Researcher: The target is the flagellar protein FliJ from Thiomonas sp. X19, or possibly one domain of it: MKTNVSVIQKLLSQAHEAEQRQAALLAQKKEQYRHALKLLNDLQAHVIHYQQRQHAMGCSVAWGEAQAMRDFIDTLKTTASMQRTEVNRLQSMLDEQTKAWTATRQRVKALEQLVSKRRATAFATQRRREQAELDDWLLHQPSQRAA

The starting design is a 69-residue minibinder: RRPRRRREDIASELAVMLKILRLLLRQRRYVTSDSDDDEGDDDVASKVLKILLRFLEKFWPFFAPVIRD

Co-folded model of the target and the binder:
Amino acid sequence: MKTNVSVIQKLLSQAHEAEQRQAALLAQKKEQYRHALKLLNDLQAHVIHYQQRQHAMGCSVAWGEAQAMRDFIDTLKTTASMQRTEVNRLQSMLDEQTKAWTATRQRVKALEQLVSKRRATAFATQRRREQAELDDWLLHQPSQRAA
Amino acid sequence: RRPRRRREDIASELAVMLKILRLLLRQRRYVTSDSDDDEGDDDVASKVLKILLRFLEKFWPFFAPVIRD
Repeated sequence: MKTNVSVIQKLLSQAHEAEQRQAALLAQKKEQYRHALKLLNDLQAHVIHYQQRQHAMGCSVAWGEAQAMRDFIDTLKTTASMQRTEVNRLQSMLDEQTKAWTATRQRVKALEQLVSKRRATAFATQRRREQAELDDWLLHQPSQRAA
Repeated sequence: RRPRRRREDIASELAVMLKILRLLLRQRRYVTSDSDDDEGDDDVASKVLKILLRFLEKFWPFFAPVIRD
């Protein structure tokens, strides 16, 4: 069964477009993940900072002020916990998007190899035809000598 | 008698909450089709907004003279 090189080249062009589309989606997901991770890191730094400030206040401050600080720190912790869940969700989505892109990349490579193989076969076939035509021409050349 | 929180400390906490809210709202824009969470109970941005409003209500008299000047 012969596979037409132009059909394979059309498939390769379509595979390139799919790979480019997946690469763009991956880049968007990477940026989304990076933003979420930066926010989480900032939240965690704030939690540590205000916990240290709370510890320095000790138990001698007025109860209302101590409760306000506890409420603030609790809000930071809750926000960080929810943000960690979002970062984990985005990391999973990023892993899946990476797998999708890798699959399109592998398909492009496979089709490139197939195109290269078919071109080499076609070239070799053309060279054999040209050699056969030359051989036929030489055999049918007037073999009459100059004598 | 009892120690009072400094004005600068309260302003710093408010600035932190505003920054977090801003960043959470920006993050929310990446998920524009999130319509299954309209109640707000689990919405982190809504929780931060409620705390920010509570800070404003509780400490506004502390800041009002400074803003006028």

How does it sit?

Modeller: Every structure and outcome here comes from computation, with nothing measured at the bench. Two binder helices lie against a largely helical site. On the first, D9 forms a salt bridge with target R53, and S12 hydrogen-bonds to target Y50. E13, V16 and M17 meet target F72, while I20, L23, L24, R26, Q27 and Y30 run along the target from L43 to Q32. On the second, V44, V48, I51 and F55 rest on target M82, T79, T75 and F72 respectively. In the binder's opening loop, R5 touches target E65.

Researcher: The first round is Q27F. Binder Q27 lies against target H35 and hydrogen-bonds to target Q83. Would phenylalanine strengthen predicted binding?

Modeller: No, it is predicted to weaken greatly, leaving no reliable bound structure. The bulky ring cannot replace the amide's hydrogen bond, which may be why.

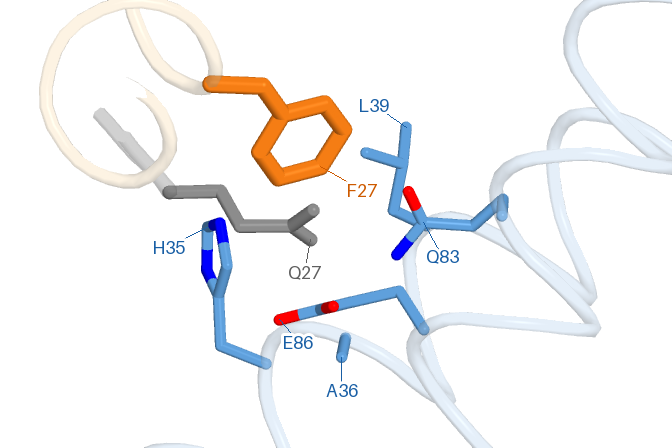
Q27F laid onto the earlier pose, with the old side chain gray, the new one orange, and target residues including H35 and Q83 blue. Only one of the repeated predictions is pictured each time, with dashes for its possible hydrogen bonds; the discussion ignores those that don't recur across predictions.

Researcher: Binder V48 rests on target T79. Does V48A cost us anything?

Modeller: No, predicted binding gains, and this becomes the running best. Alanine only grazes target T79 and M82, but binder R6 now meets target E65, binder K58 forms a salt bridge with target D71, and binder F59 reaches target A68. A smaller side chain may let the second helix settle more favorably.

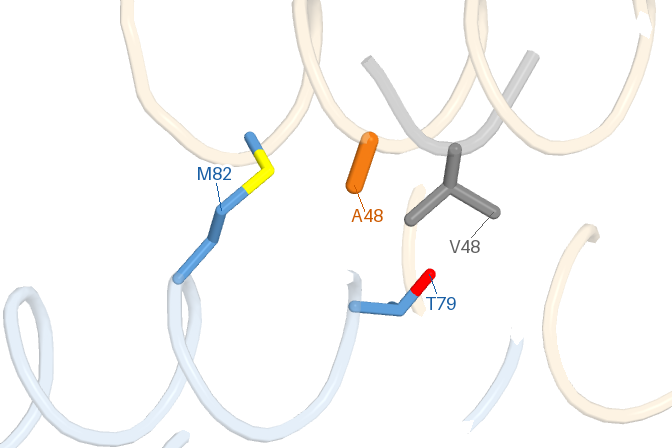
V48A with target T79 and M82, the old binder laid onto the new pose.

Researcher: With V48A carried forward, binder Q27 still holds target H35 and Q83. What happens with Q27L?

Modeller: Modelled binding gets much weaker, and the binder's placement becomes uncertain. Leucine is closer to glutamine in size but nonpolar, suggesting that bulk alone is not the problem.

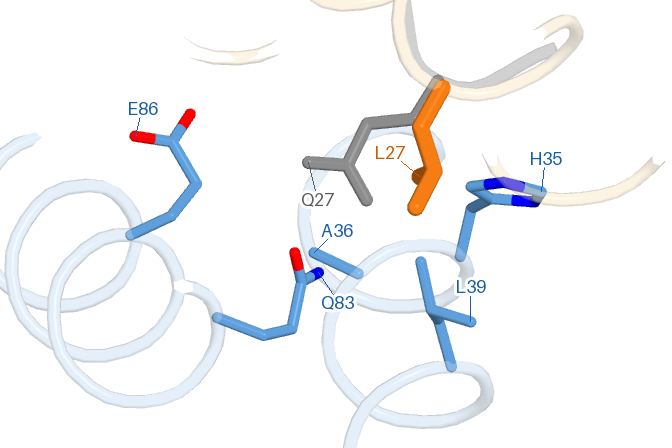
Q27L laid onto the earlier pose, near target H35, L39 and Q83.

Researcher: Binder L23 leans on target H35 and L39, with a backbone hydrogen bond to that histidine. Is L23V neutral?

Modeller: No, it is predicted to be very detrimental. The binder sits differently, with valine against target T79 and M82. Valine is shorter and branches next to the backbone, so it probably fits the original spot poorly.

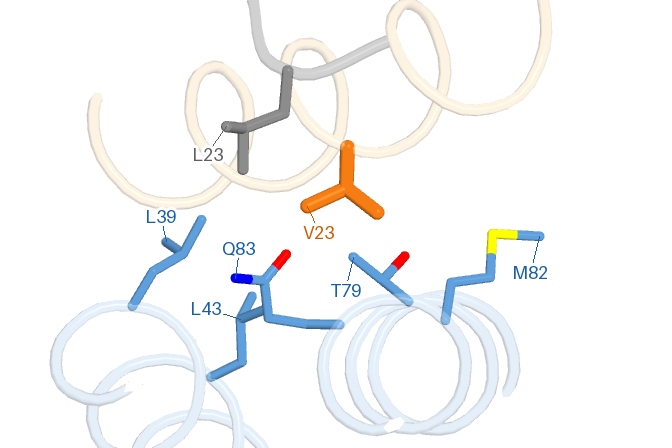
L23V with target L39, T79 and M82, the old binder laid onto the new pose.

Researcher: Q27F comes up again, now alongside V48A, replacing the glutamine that touches target H35 and Q83. Would binding get stronger?

Modeller: No, computed binding again falls sharply, with no dependable pose. The smaller residue at binder position 48 does not appear to help accommodate this ring.

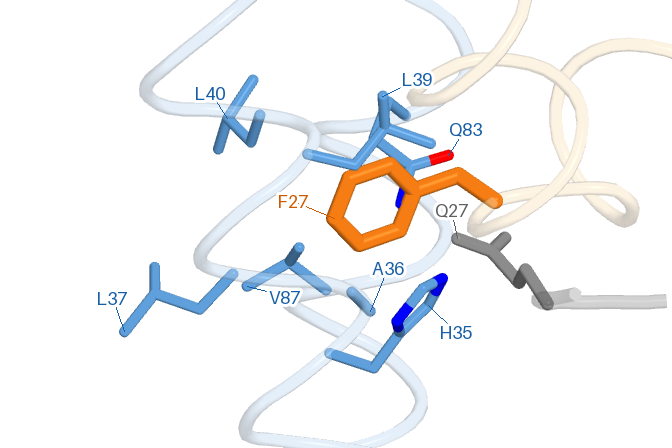
Q27F laid onto the earlier pose, near target H35, L39, Q83 and V87.

Researcher: On the binder's second helix, K47 lies against target M82. Does K47D cost anything?

Modeller: Yes, much of the predicted binding is lost, and no clear placement emerges. Lysine's long carbon chain can pack against methionine. Aspartate is short, oppositely charged and less suited to helices, and any of these could matter.

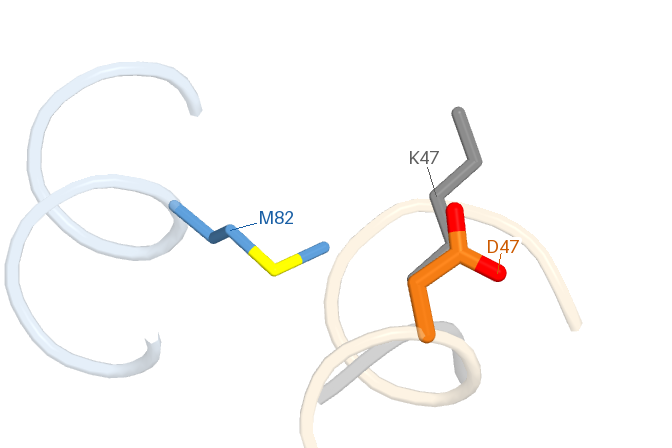
K47D beside target M82.

Researcher: What happens if we go with Q27E, at the glutamine contacting target H35 and Q83?

Modeller: Binding is expected to get far weaker, and the pose is unreliable. Glutamate keeps the shape but adds a charge and loses the amide's hydrogen-bond donor, so shape alone seems insufficient.

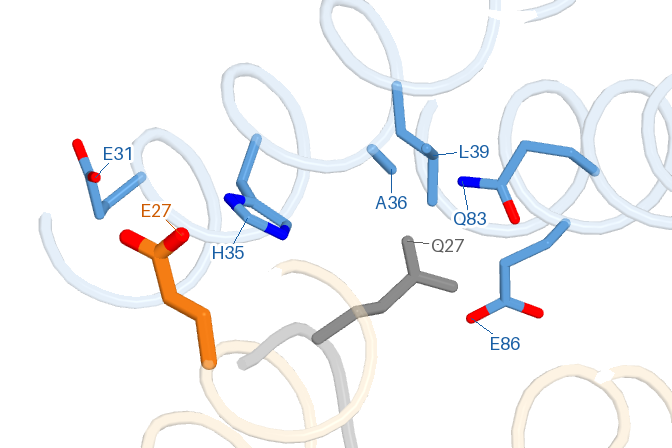
Q27E laid onto the earlier pose, near target E31, H35, Q83 and E86.

Researcher: Binder F55, on the second helix, covers target D71, F72 and T75. Is F55T a neutral mutation?

Modeller: No, the prediction is much worse. Threonine still touches target F72 and T75, even hydrogen-bonding to the latter, but no longer reaches target D71. Binder R6 also loses target E65, and binder V16 loses target Y50. The new hydrogen bond apparently cannot make up for a broad aromatic surface.

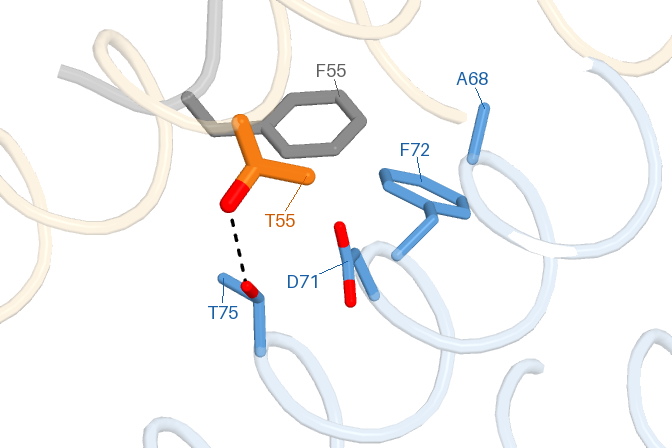
F55T with target A68, D71, F72 and T75.

Researcher: If the binder carried Q27N, shortening the side chain that meets target H35 and Q83, would it bind more strongly?

Modeller: No, predicted binding would weaken greatly, without a trustworthy pose. Asparagine keeps the amide but has less reach. Taken together, the substitutions suggest this spot needs both glutamine's length and its neutral amide.

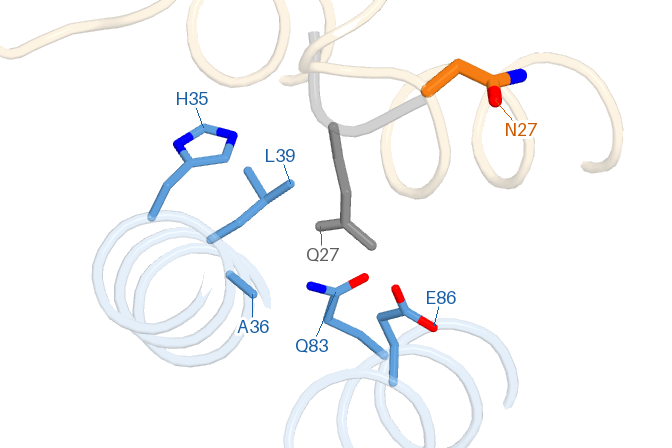
Q27N near target H35, L39 and Q83.

Researcher: Binder I20, midway along the first helix, sits on target L43. Is there a cost to I20A?

Modeller: Yes, a large loss of computed binding, and the binder has no well-defined position. Alanine probably leaves a gap where two hydrophobic side chains met.

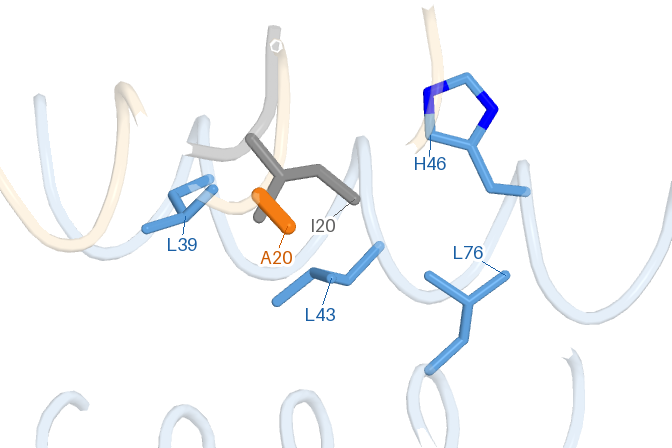
I20A laid onto the earlier pose, near target L39, L43, H46 and L76.

Researcher: In the binder's loop, R6 touches target E65 and forms a salt bridge with it. What happens with R6N?

Modeller: Predicted binding is roughly unchanged, so the running best stays. Asparagine finds no lasting partner. Binder D34 gains a salt bridge with target K29, while binder K19 approaches the like-charged target K38. Binder V16 and Y30 lose target F72 and E31 respectively. These shifts may offset each other, or the original salt bridge may contribute little.

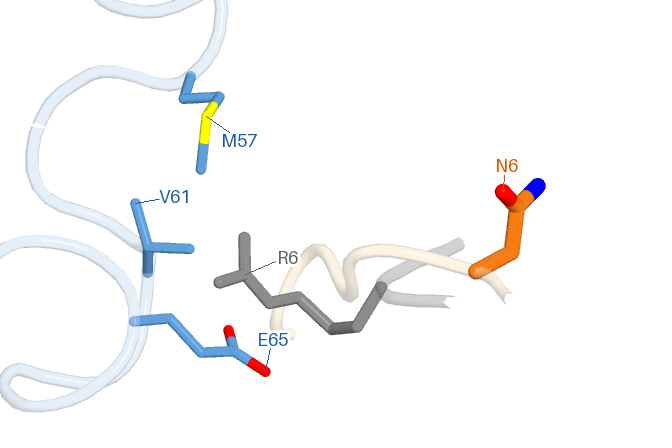
R6N with target M57, V61 and E65.

Researcher: Its neighbor R5 has no stable target contact in the running best. Is R5Y neutral?

Modeller: No, it is predicted to be beneficial, and it joins V48A in the running best. Tyrosine settles against target M57. Aromatic rings pair well with methionine, so this may anchor the loop.

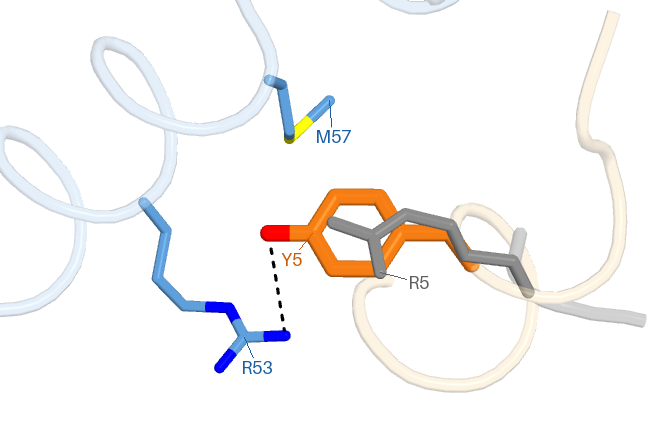
R5Y with target R53 and M57.

Researcher: With that tyrosine present, would I20A, again trimming the side chain on target L43, strengthen binding?

Modeller: No, modelled binding is again far weaker, with no convincing pose. The loop contact does not seem to compensate for lost packing in the middle of the helix.

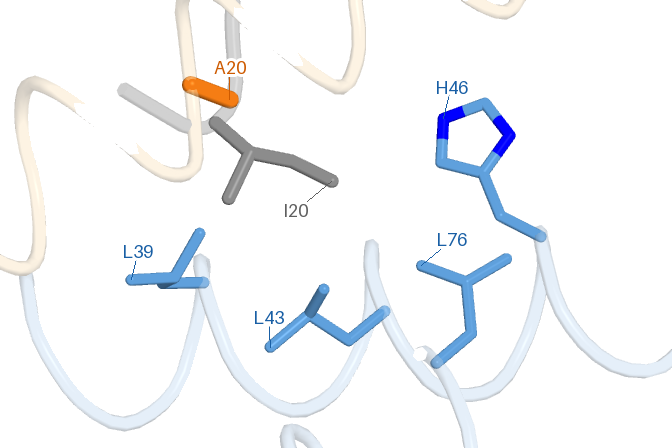
I20A with target L39, L43, H46 and L76.

Researcher: Binder R6 now lacks a regular partner on the target. Does R6K cost anything?

Modeller: No, predicted binding holds, though the mutation is not kept. Lysine also stays unengaged. Binder R26 gains a salt bridge with target E31, without evident benefit.

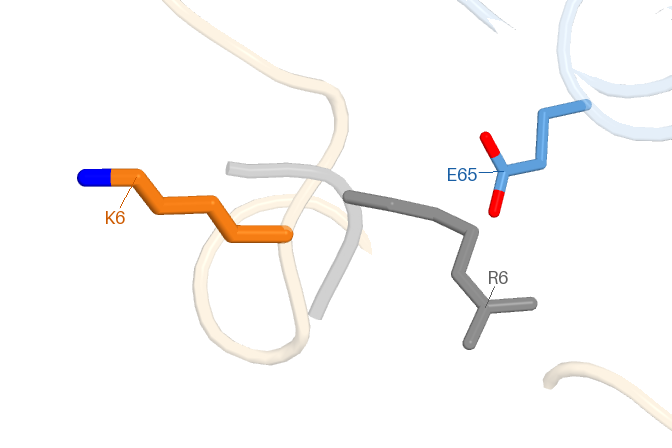
R6K with target E65.

Researcher: R1, at the binder's tip, has no consistent contact either. What happens with R1Y?

Modeller: Nothing really; computed binding is about the same, and arginine stays. This tyrosine makes no lasting contact, suggesting that a ring in the loop helps only where it has a surface to meet.

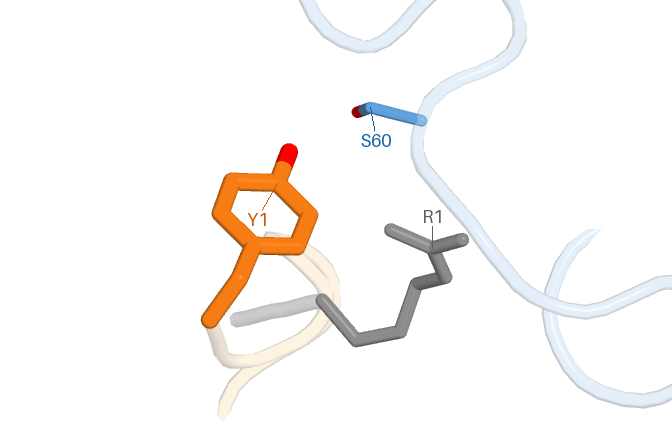
R1Y with target S60, the old binder laid onto the new pose.

Researcher: Binder F59, on the second helix, rests on target A68 and D71. Is F59H neutral?

Modeller: No, it improves predicted binding and enters the running best. Histidine keeps those partners, touches target Q67 and hydrogen-bonds to target D71. Binder I51 also gains target T75 and T78, and binder F62 gains target G64. A polar ring probably suits this patch because it can both pack and bond to the aspartate.

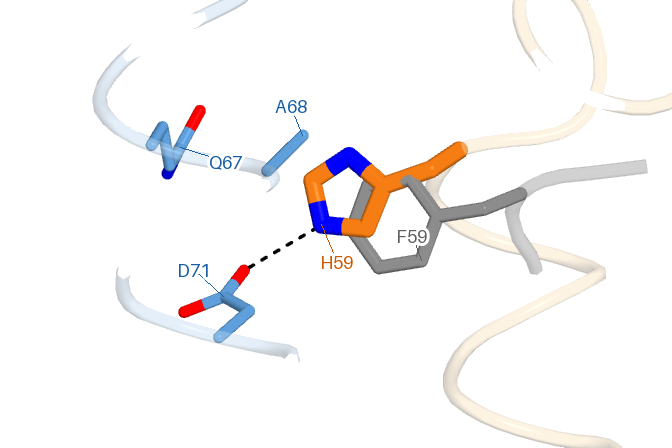
F59H with target Q67, A68 and D71.

Researcher: Binder L23 lies on target L39. Would L23I make binding stronger?

Modeller: No, it is expected to weaken severely, and the placement becomes doubtful. Isoleucine matches leucine's size but, like valine, branches next to the backbone. That points to shape as the likely requirement.

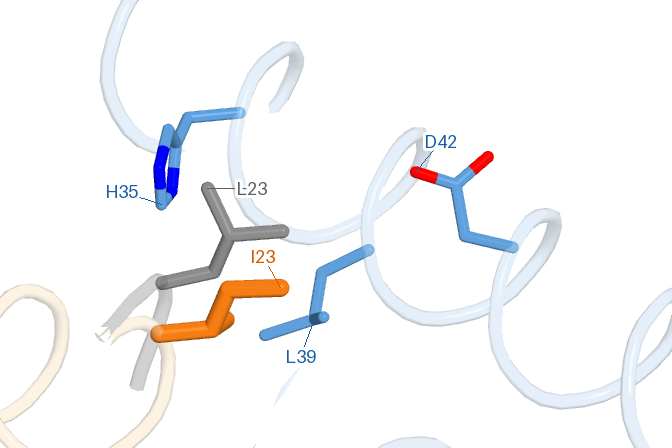
L23I laid onto the earlier pose, near target H35, L39 and D42.

Researcher: Binder Y30, late in the first helix, contacts target Q32 and H35. Does Y30R cost us anything?

Modeller: No, modelled binding holds, and the running best keeps tyrosine. Arginine still lies against target H35 and has a backbone hydrogen bond with target Q32, while binder R26 loses target H35. Engaging the same partners may be enough at this position.

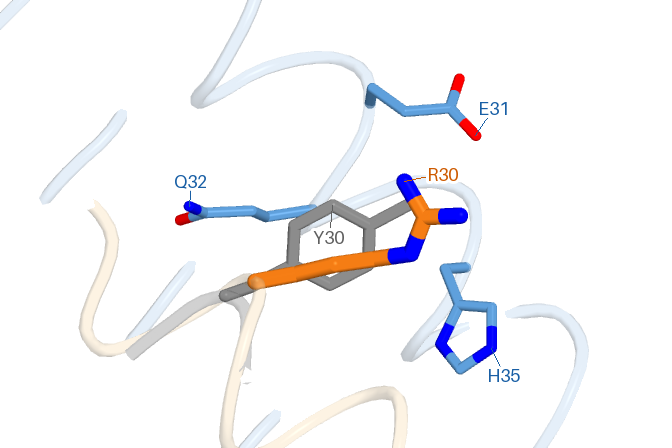
Y30R with target E31, Q32 and H35.

Researcher: Which design is best overall?

Modeller: The one carrying R5Y, V48A and F59H. Its predicted binding is far better than the starting design's, and its interface is modelled with confidence: RRPRYRREDIASELAVMLKILRLLLRQRRYVTSDSDDDEGDDDVASKALKILLRFLEKHWPFFAPVIRD

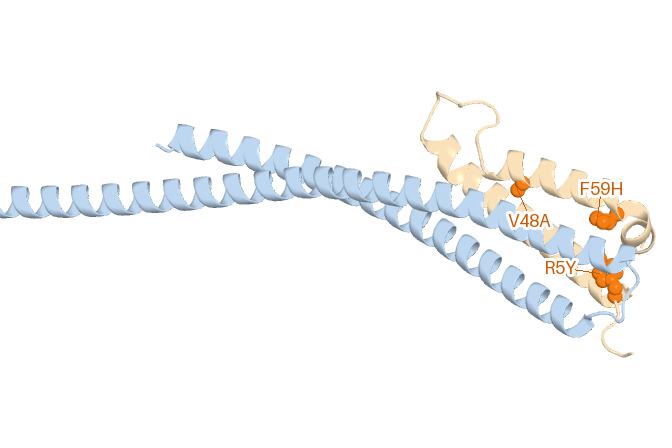
The final complex, with the target pale blue, the binder pale orange, and binder Y5, A48 and H59 as orange spheres.

Researcher: So what does this target want from a binder?

Modeller: On the binder's first helix, the predictions favor a substantial hydrophobic side chain, isoleucine, at 20 against target L43, leucine at 23 against target L39, and glutamine at 27 reaching target Q83. On the second, they favor a long lysine at 47 against target M82, a small alanine at 48, an aromatic ring at 55 over target F72, and histidine at 59 bonding to target D71. In the loop, they favor tyrosine at 5, which in the final design touches target M57, E65, A68 and M69.

Binder positions 1, 6 and 30 tolerate the mutations tried. The predictions argue against shrinking binder residue 20 or 55, branching next to the backbone at 23, placing aspartate at 47, or replacing glutamine at 27, even with its closest relatives.